How does a small protein hold on to a surface that is oily in some places and polar in others? That is the problem posed by this target, a Bacteroidota protein of the polyketide cyclase/dehydrase and lipid transport family, where leucines, phenylalanines and methionines lie among lysines and exposed backbone. All structures and outcomes here are computed, not measured.

The target, possibly one domain of the protein: MGPTYYDMKKQISTSIRIETSPKVIWDILIDFNAYPEWNPFIRSISGKLTLGAKLKVALMGMNFKPQIMELIPNKSFIWLGHLGMKGLFDGEHKFHVIDNGDGSSTFEQSERFSGILVRLFSSSLDKNTKNGFIEMNEKLKLRAEHRSLSNDK

The starting three-helix, 69-residue minibinder: MPTYEEMERVMRKYYRAAGVDPDEVDEDEEVDREAMLKALEKLSPKERRILQAAFAAAGFGGFPSSSSQ

Every swap is made in the template, the best binder so far.

## Design 1

Is the binder predicted to be worse after swapping valine 31 to alanine?

Result: No, it is predicted to bind better. This loop position keeps its backbone hydrogen bond to target Lys86 and its contact with Met85, but trades Gly87 for Leu88. Losing valine's branches may let the loop settle more comfortably. Ala31 enters the template.

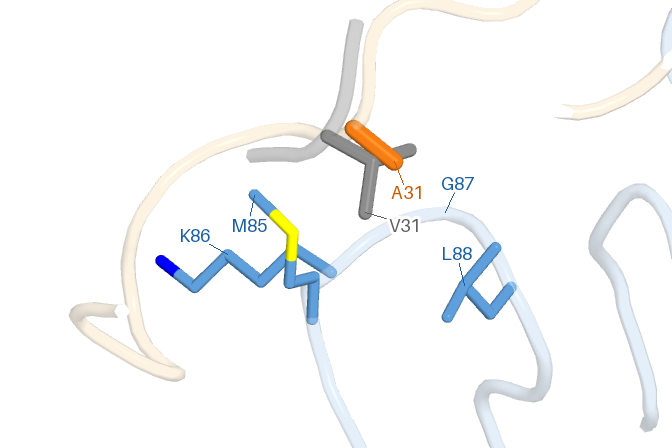
Valine 31 (old, gray) to alanine (new, orange), with target Met85, Lys86, Gly87 and Leu88 in blue. In every panel, a dashed line is a polar contact in that particular model; the text follows the consensus of the predictions, so the two can differ.

## Design 2

Should we expect better or worse binding from glutamate 27 to serine with proline 64 to alanine?

Result: Worse; predicted binding drops. Ser27 bonds to the backbone of target Gly84 and Lys86 but lacks glutamate's hydrogen bond to His82. Ala64 newly touches target Phe41, while binder Tyr15 and Val25 leave target Met85. Either swap could be responsible.

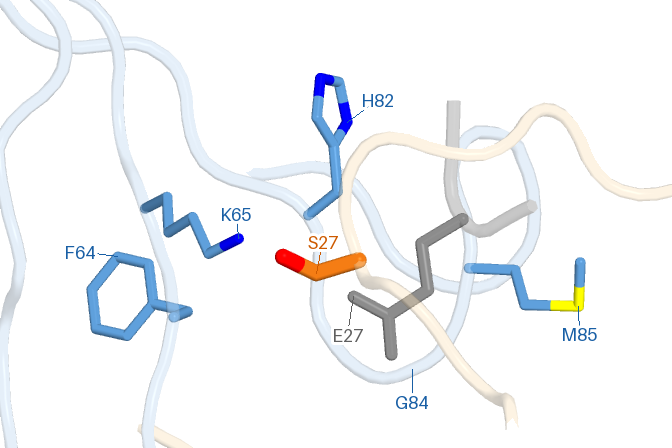
Glutamate 27 to serine, near target Lys65, His82 and Gly84.

## Design 3

Does glutamate 29 to arginine gain or lose predicted affinity?

Result: It loses predicted affinity. Glu29 rests against target Met85 and pairs backbones with Lys86. With arginine, no reliable pose emerges, so repulsion from that lysine is only a guess.

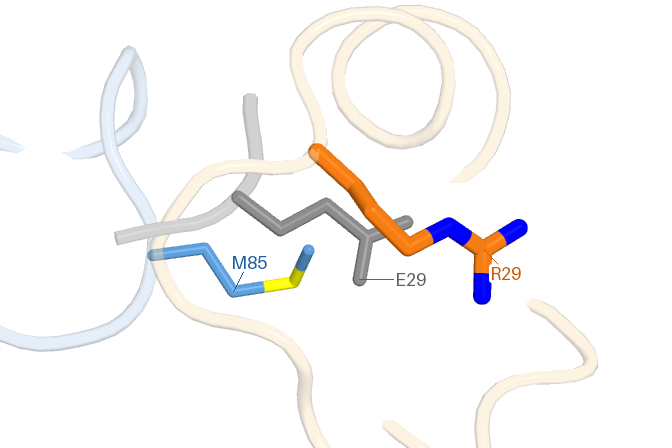
Glutamate 29 to arginine, laid onto the earlier pose beside target Met85.

## Design 4

Is modelled binding worse with alanine 31 to valine and glutamine 52 to lysine?

Result: Yes, modelled binding is worse. Val31 adds contact with target Gly87, but valine has already trailed alanine here. In the third helix, Lys52 lies against target Phe121 and Ser124 without glutamine's hydrogen bond to the serine. Both swaps may contribute.

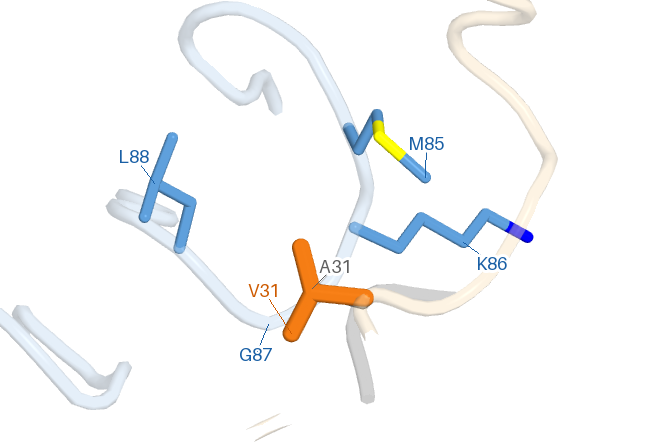
Alanine 31 to valine, beside target Met85, Gly87 and Leu88.

## Design 5

Would phenylalanine 60 to tyrosine be expected to bind better or worse?

Result: Neither; the prediction is about the same, and the template stays. Phe60, in the third helix, nestles among target Ile42, Leu59, Trp79, His93, Phe133 and Met136. The pose shifts, and Tyr60 touches only target Gly61, perhaps because its hydroxyl resists burial. New contacts, including binder Phe55 with target Phe121, may compensate.

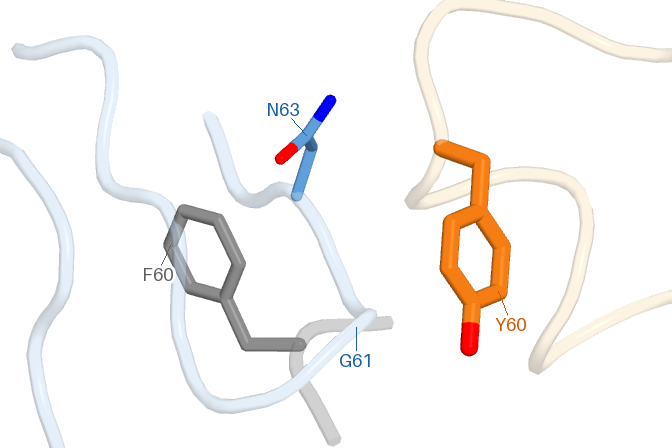
Phenylalanine 60 to tyrosine near target Gly61 and Asn63, with the old binder laid onto the new pose.

## Design 6

Is affinity predicted to rise or fall with tyrosine 15 to arginine?

Result: Predicted affinity falls sharply. From the first helix, Tyr15 leans on target Met85 and hydrogen-bonds to its backbone. The arginine design has no dependable pose, suggesting that a flexible, charged chain cannot replace this ring.

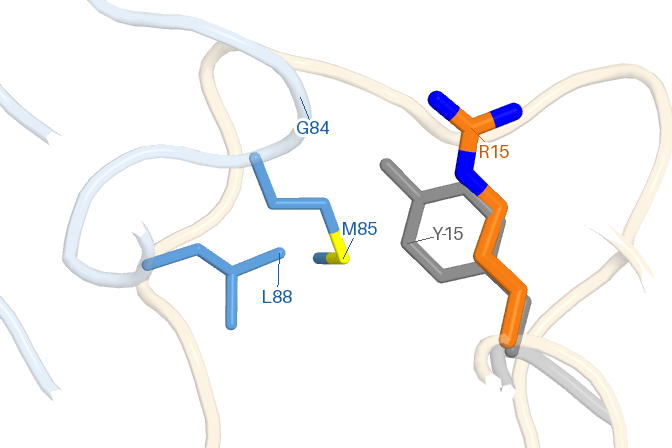
Tyrosine 15 to arginine, laid onto the earlier pose near target Gly84, Met85 and Leu88.

## Design 7

Is the binder predicted to be worse after alanine 31 to methionine and glycine 59 to isoleucine?

Result: No, it is predicted to bind better. Long and unbranched, Met31 keeps alanine's contacts and adds target Gly87 and Ile116. In the third helix, Ile59 presses on target Leu83 and Phe89, which glycine only grazes.

The pose shifts: binder Glu27 gains backbone partners in target Lys65 and Gly84, while binder Tyr15 leaves target Met85. Both swaps enter the template and, for now, share the credit.

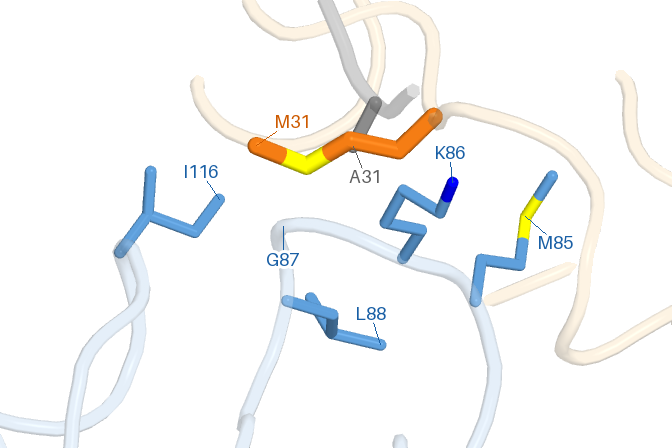
Alanine 31 to methionine, among target Met85, Gly87, Leu88 and Ile116.

## Design 8

Should we expect better or worse binding from arginine 33 to glutamate?

Result: Worse; predicted binding drops. From the second helix, Arg33 forms a salt bridge with target Asp7 and a hydrogen bond to the backbone of Pro3. Glutamate, which can donate to neither, keeps only the contact with target Ile116. Binder Leu37 also loses target Tyr6.

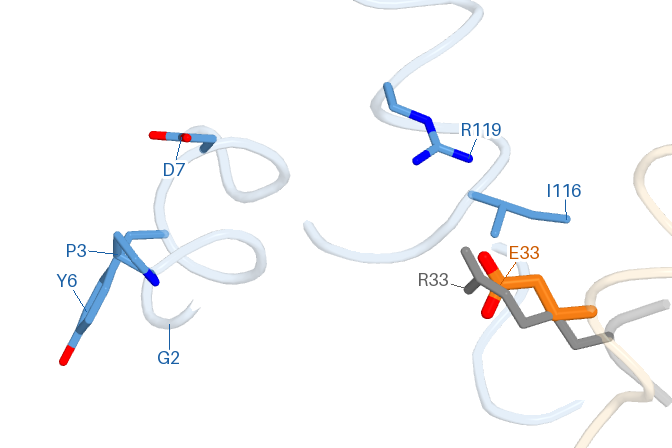
Arginine 33 to glutamate, near target Pro3, Tyr6, Asp7 and Ile116.

## Design 9

Does tyrosine 14 to methionine with aspartate 28 to tyrosine gain or lose predicted affinity?

Result: It loses predicted affinity. Met14, in the first helix, only brushes target Leu88, where tyrosine sits firmly. In the loop, Tyr28 gives up aspartate's salt bridge with target Lys54 and touches Met85. The pose also shifts, and the two swaps cannot be separated.

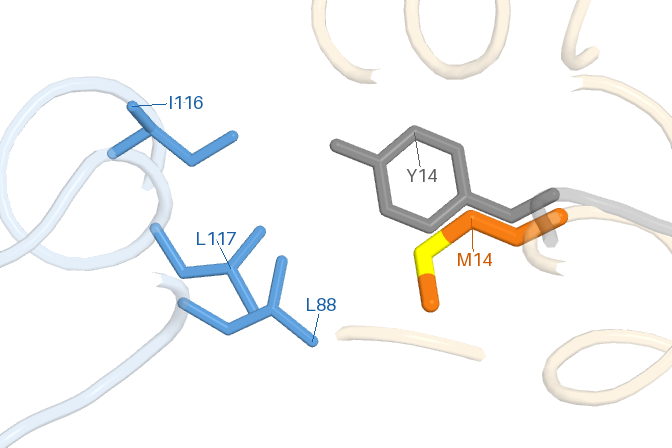
Tyrosine 14 to methionine, near target Leu88, Ile116 and Leu117.

## Design 10

Is modelled binding worse with phenylalanine 60 to leucine?

Result: Yes, modelled binding is worse. In this template, Phe60 meets target Phe41, Asn128 and Thr129. Leucine loses Asn128, and binder Arg33 and Leu37 lose target Pro3 and Tyr6, respectively. A smaller, nonaromatic side chain may cover this patch less well.

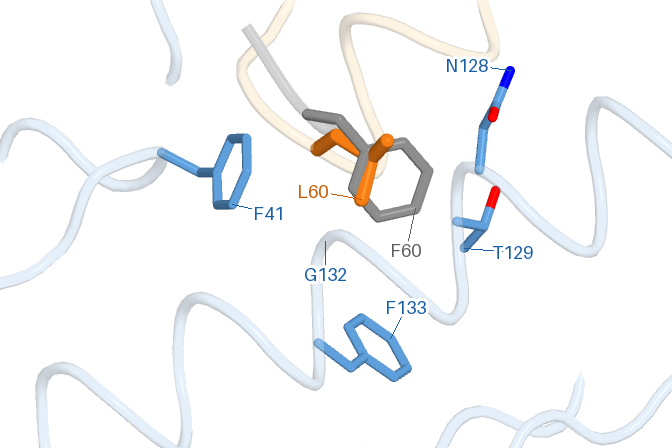
Phenylalanine 60 to leucine, near target Phe41, Asn128 and Thr129.

## Design 11

Would isoleucine 59 to glycine be expected to bind better or worse?

Result: Much worse; predicted binding drops steeply. Firm packing against target Leu83 and Phe89 gives way to faint, scattered contacts, and the pose shifts. Because Met31 remains, this design isolates the value of Ile59, which probably fills an oily space and may steady its helix.

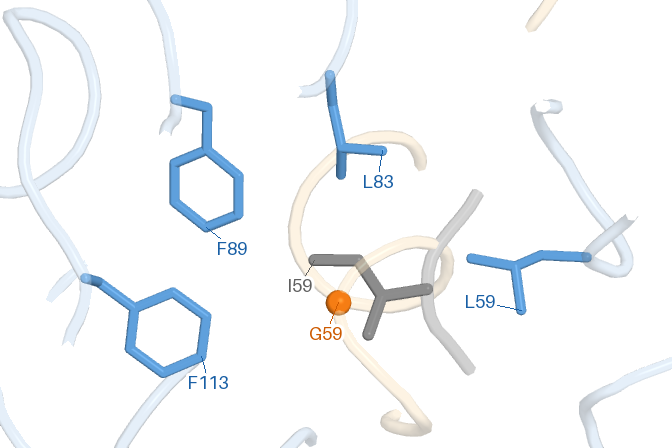
Isoleucine 59 to glycine, near target Leu59, Leu83, Phe89 and Phe113.

## Design 12

Is affinity predicted to rise or fall with tyrosine 15 to valine?

Result: Predicted affinity falls a long way. Tyr15 now rests on target Leu88, and with valine the complex cannot be placed with confidence. Oiliness alone seems insufficient; the position may need tyrosine's reach or flat ring.

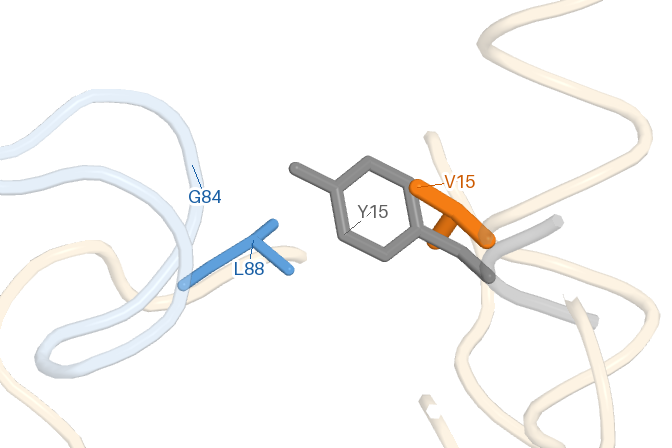
Tyrosine 15 to valine, near target Gly84 and Leu88.

## Design 13

Is the binder predicted to be worse after glutamate 29 to alanine and glutamate 30 to glutamine?

Result: Yes, it is predicted to bind worse. Ala29 barely reaches target Met85 and Lys86, and Gln30 no longer rests on Lys86. Binder positions 29 and 31 both lose their backbone bonds to that lysine. Together, the two acids may help hold the loop beside its positive charge.

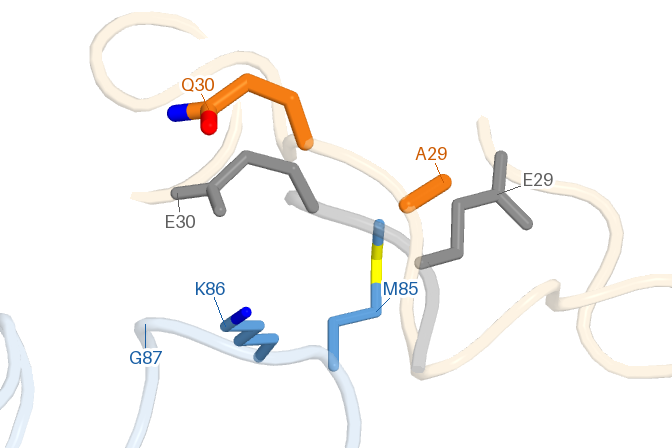
Glutamate 29 to alanine and glutamate 30 to glutamine, beside target Met85, Lys86 and Gly87.

## Design 14

On the current template, should we expect better or worse binding from tyrosine 15 to arginine?

Result: Much worse; predicted binding again falls heavily. Tyrosine's partner is now target Leu88 rather than Met85, yet arginine still yields no trustworthy pose. The ring seems to matter in both arrangements, possibly also supporting the binder's own fold.

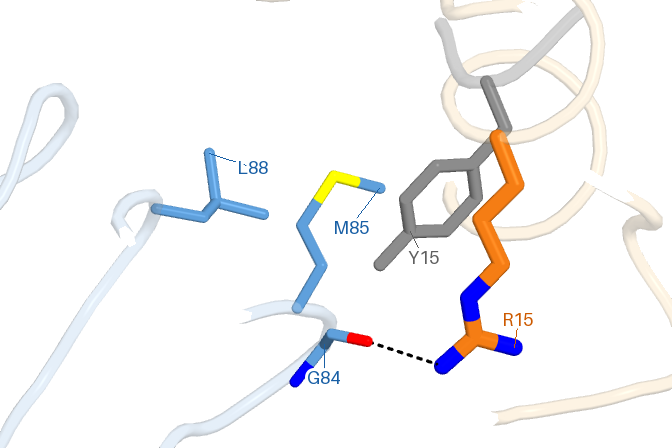
Tyrosine 15 to arginine, near target Gly84, Met85 and Leu88.

## Design 15

Does glutamate 27 to arginine gain or lose predicted affinity?

Result: It loses predicted affinity. Glu27 lies against target Lys65 and His82 and bonds to the backbone of Lys65 and Gly84. Arginine makes no lasting contact, and binder Glu29 and Met31 lose their backbone bonds to target Lys86. A positive charge probably sits poorly among these lysines.

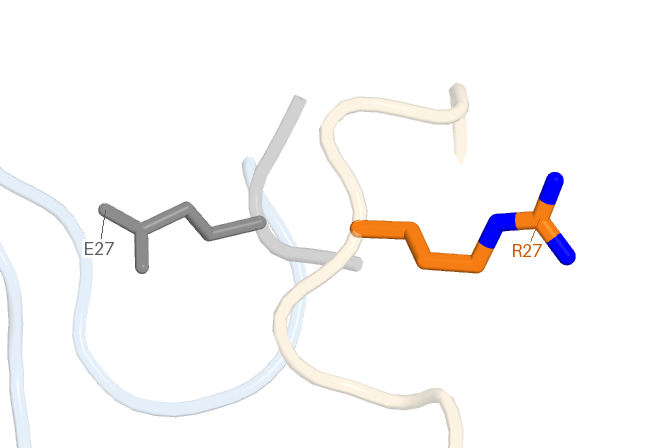
Glutamate 27 to arginine, with the old binder laid onto the new pose and no target residue close enough to draw.

## Design 16

Is modelled binding worse with isoleucine 59 to tryptophan and glycine 61 to methionine?

Result: Yes, modelled binding is worse. Trp59 keeps target Leu83 and Phe89 and adds Gly91 and Glu111, while Met61 settles on target Phe41 and Met136. However, binder Glu27 loses its bonds to target Lys65 and Gly84. Extra bulk from either swap may disturb the loop's fit.

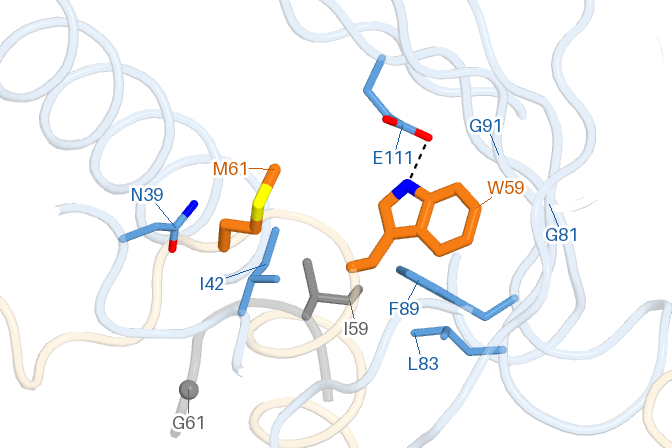
Isoleucine 59 to tryptophan and glycine 61 to methionine, near target Ile42, Leu83, Phe89 and Glu111.

## Design 17

Would arginine 33 to glutamine be expected to bind better or worse?

Result: Worse; predicted binding drops. Gln33 touches target Tyr5 and Ile116 but loses the links to Asp7 and Pro3, and binder Leu37 again leaves target Tyr6. Since neutral and acidic replacements both fall short, arginine's charge and reach probably matter.

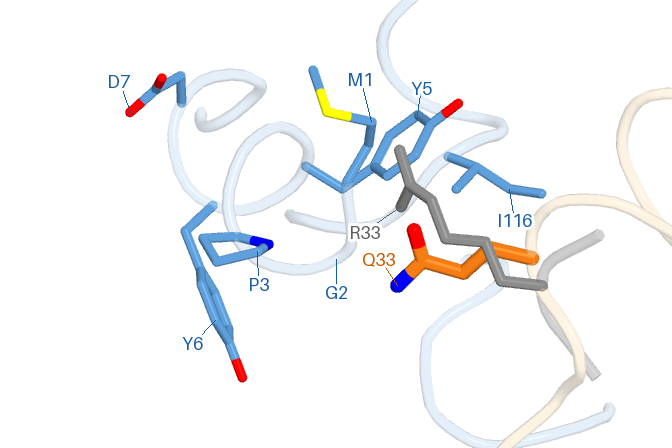
Arginine 33 to glutamine, near target Pro3, Tyr5, Asp7 and Ile116.

## Design 18

Is affinity predicted to rise or fall with phenylalanine 60 to tryptophan and phenylalanine 63 to asparagine?

Result: Predicted affinity rises greatly. Trp60 keeps target Phe41, Asn128 and Thr129 and spreads onto Gly132, Phe133 and Met136. In the binder's tail, Phe63 only skims target Asn128, and Asn63 makes no stable contact. Binder Ala58 gains a backbone bond to target Gly61, though binder Ile59 leaves target Phe89. The broader ring is a plausible cause, but neither swap is tested alone. Both are kept.

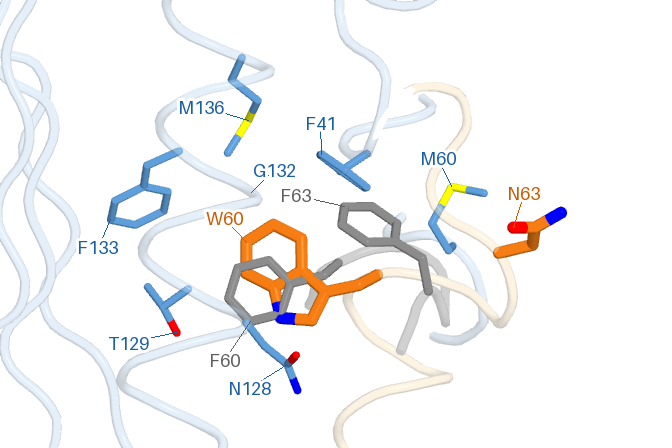
Phenylalanine 60 to tryptophan and phenylalanine 63 to asparagine, near target Phe41, Thr129, Phe133 and Met136.

## What the target wants

Design 18 is the best overall, carrying Met31, Ile59, Trp60 and Asn63. Its interface is confidently modelled, and it is predicted to bind far better than the start.

Its sequence: MPTYEEMERVMRKYYRAAGVDPDEVDEDEEMDREAMLKALEKLSPKERRILQAAFAAAIWGGNPSSSSQ

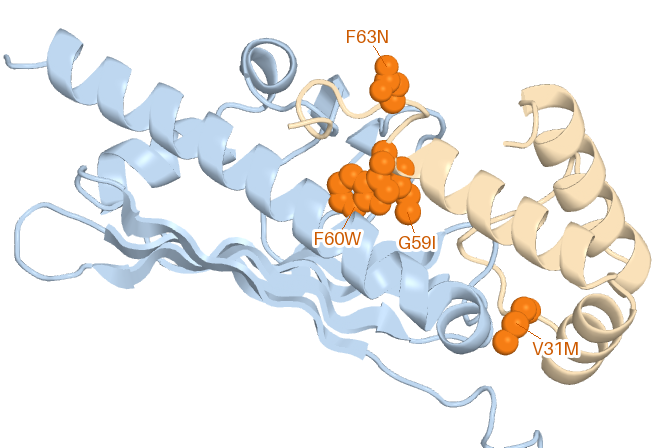
The final complex, with the target pale blue, the binder pale orange and side chains that differ from the start as orange spheres.

The predictions favor oily side chains sized to their places. Binder position 59 suits isoleucine against target Leu83, and position 60 a large aromatic against target Phe41, Phe133 and Met136. Binder Tyr15 and Met31 cover target Met85 and Leu88, although methionine's own share of the gain is untested. Binder Phe55, never swapped, spans target Leu83, Phe89, Leu117 and Phe121.

Around these, the predictions favor binder Arg33 opposite target Asp7, and an acidic loop from binder positions 27 to 30 that pairs with the target's backbone and faces Lys54, Lys65 and Lys86. They argue against arginine at binder positions 15, 27 or 29, against shrinking positions 15, 59 or 60, and against adding bulk at 59 and 61 together.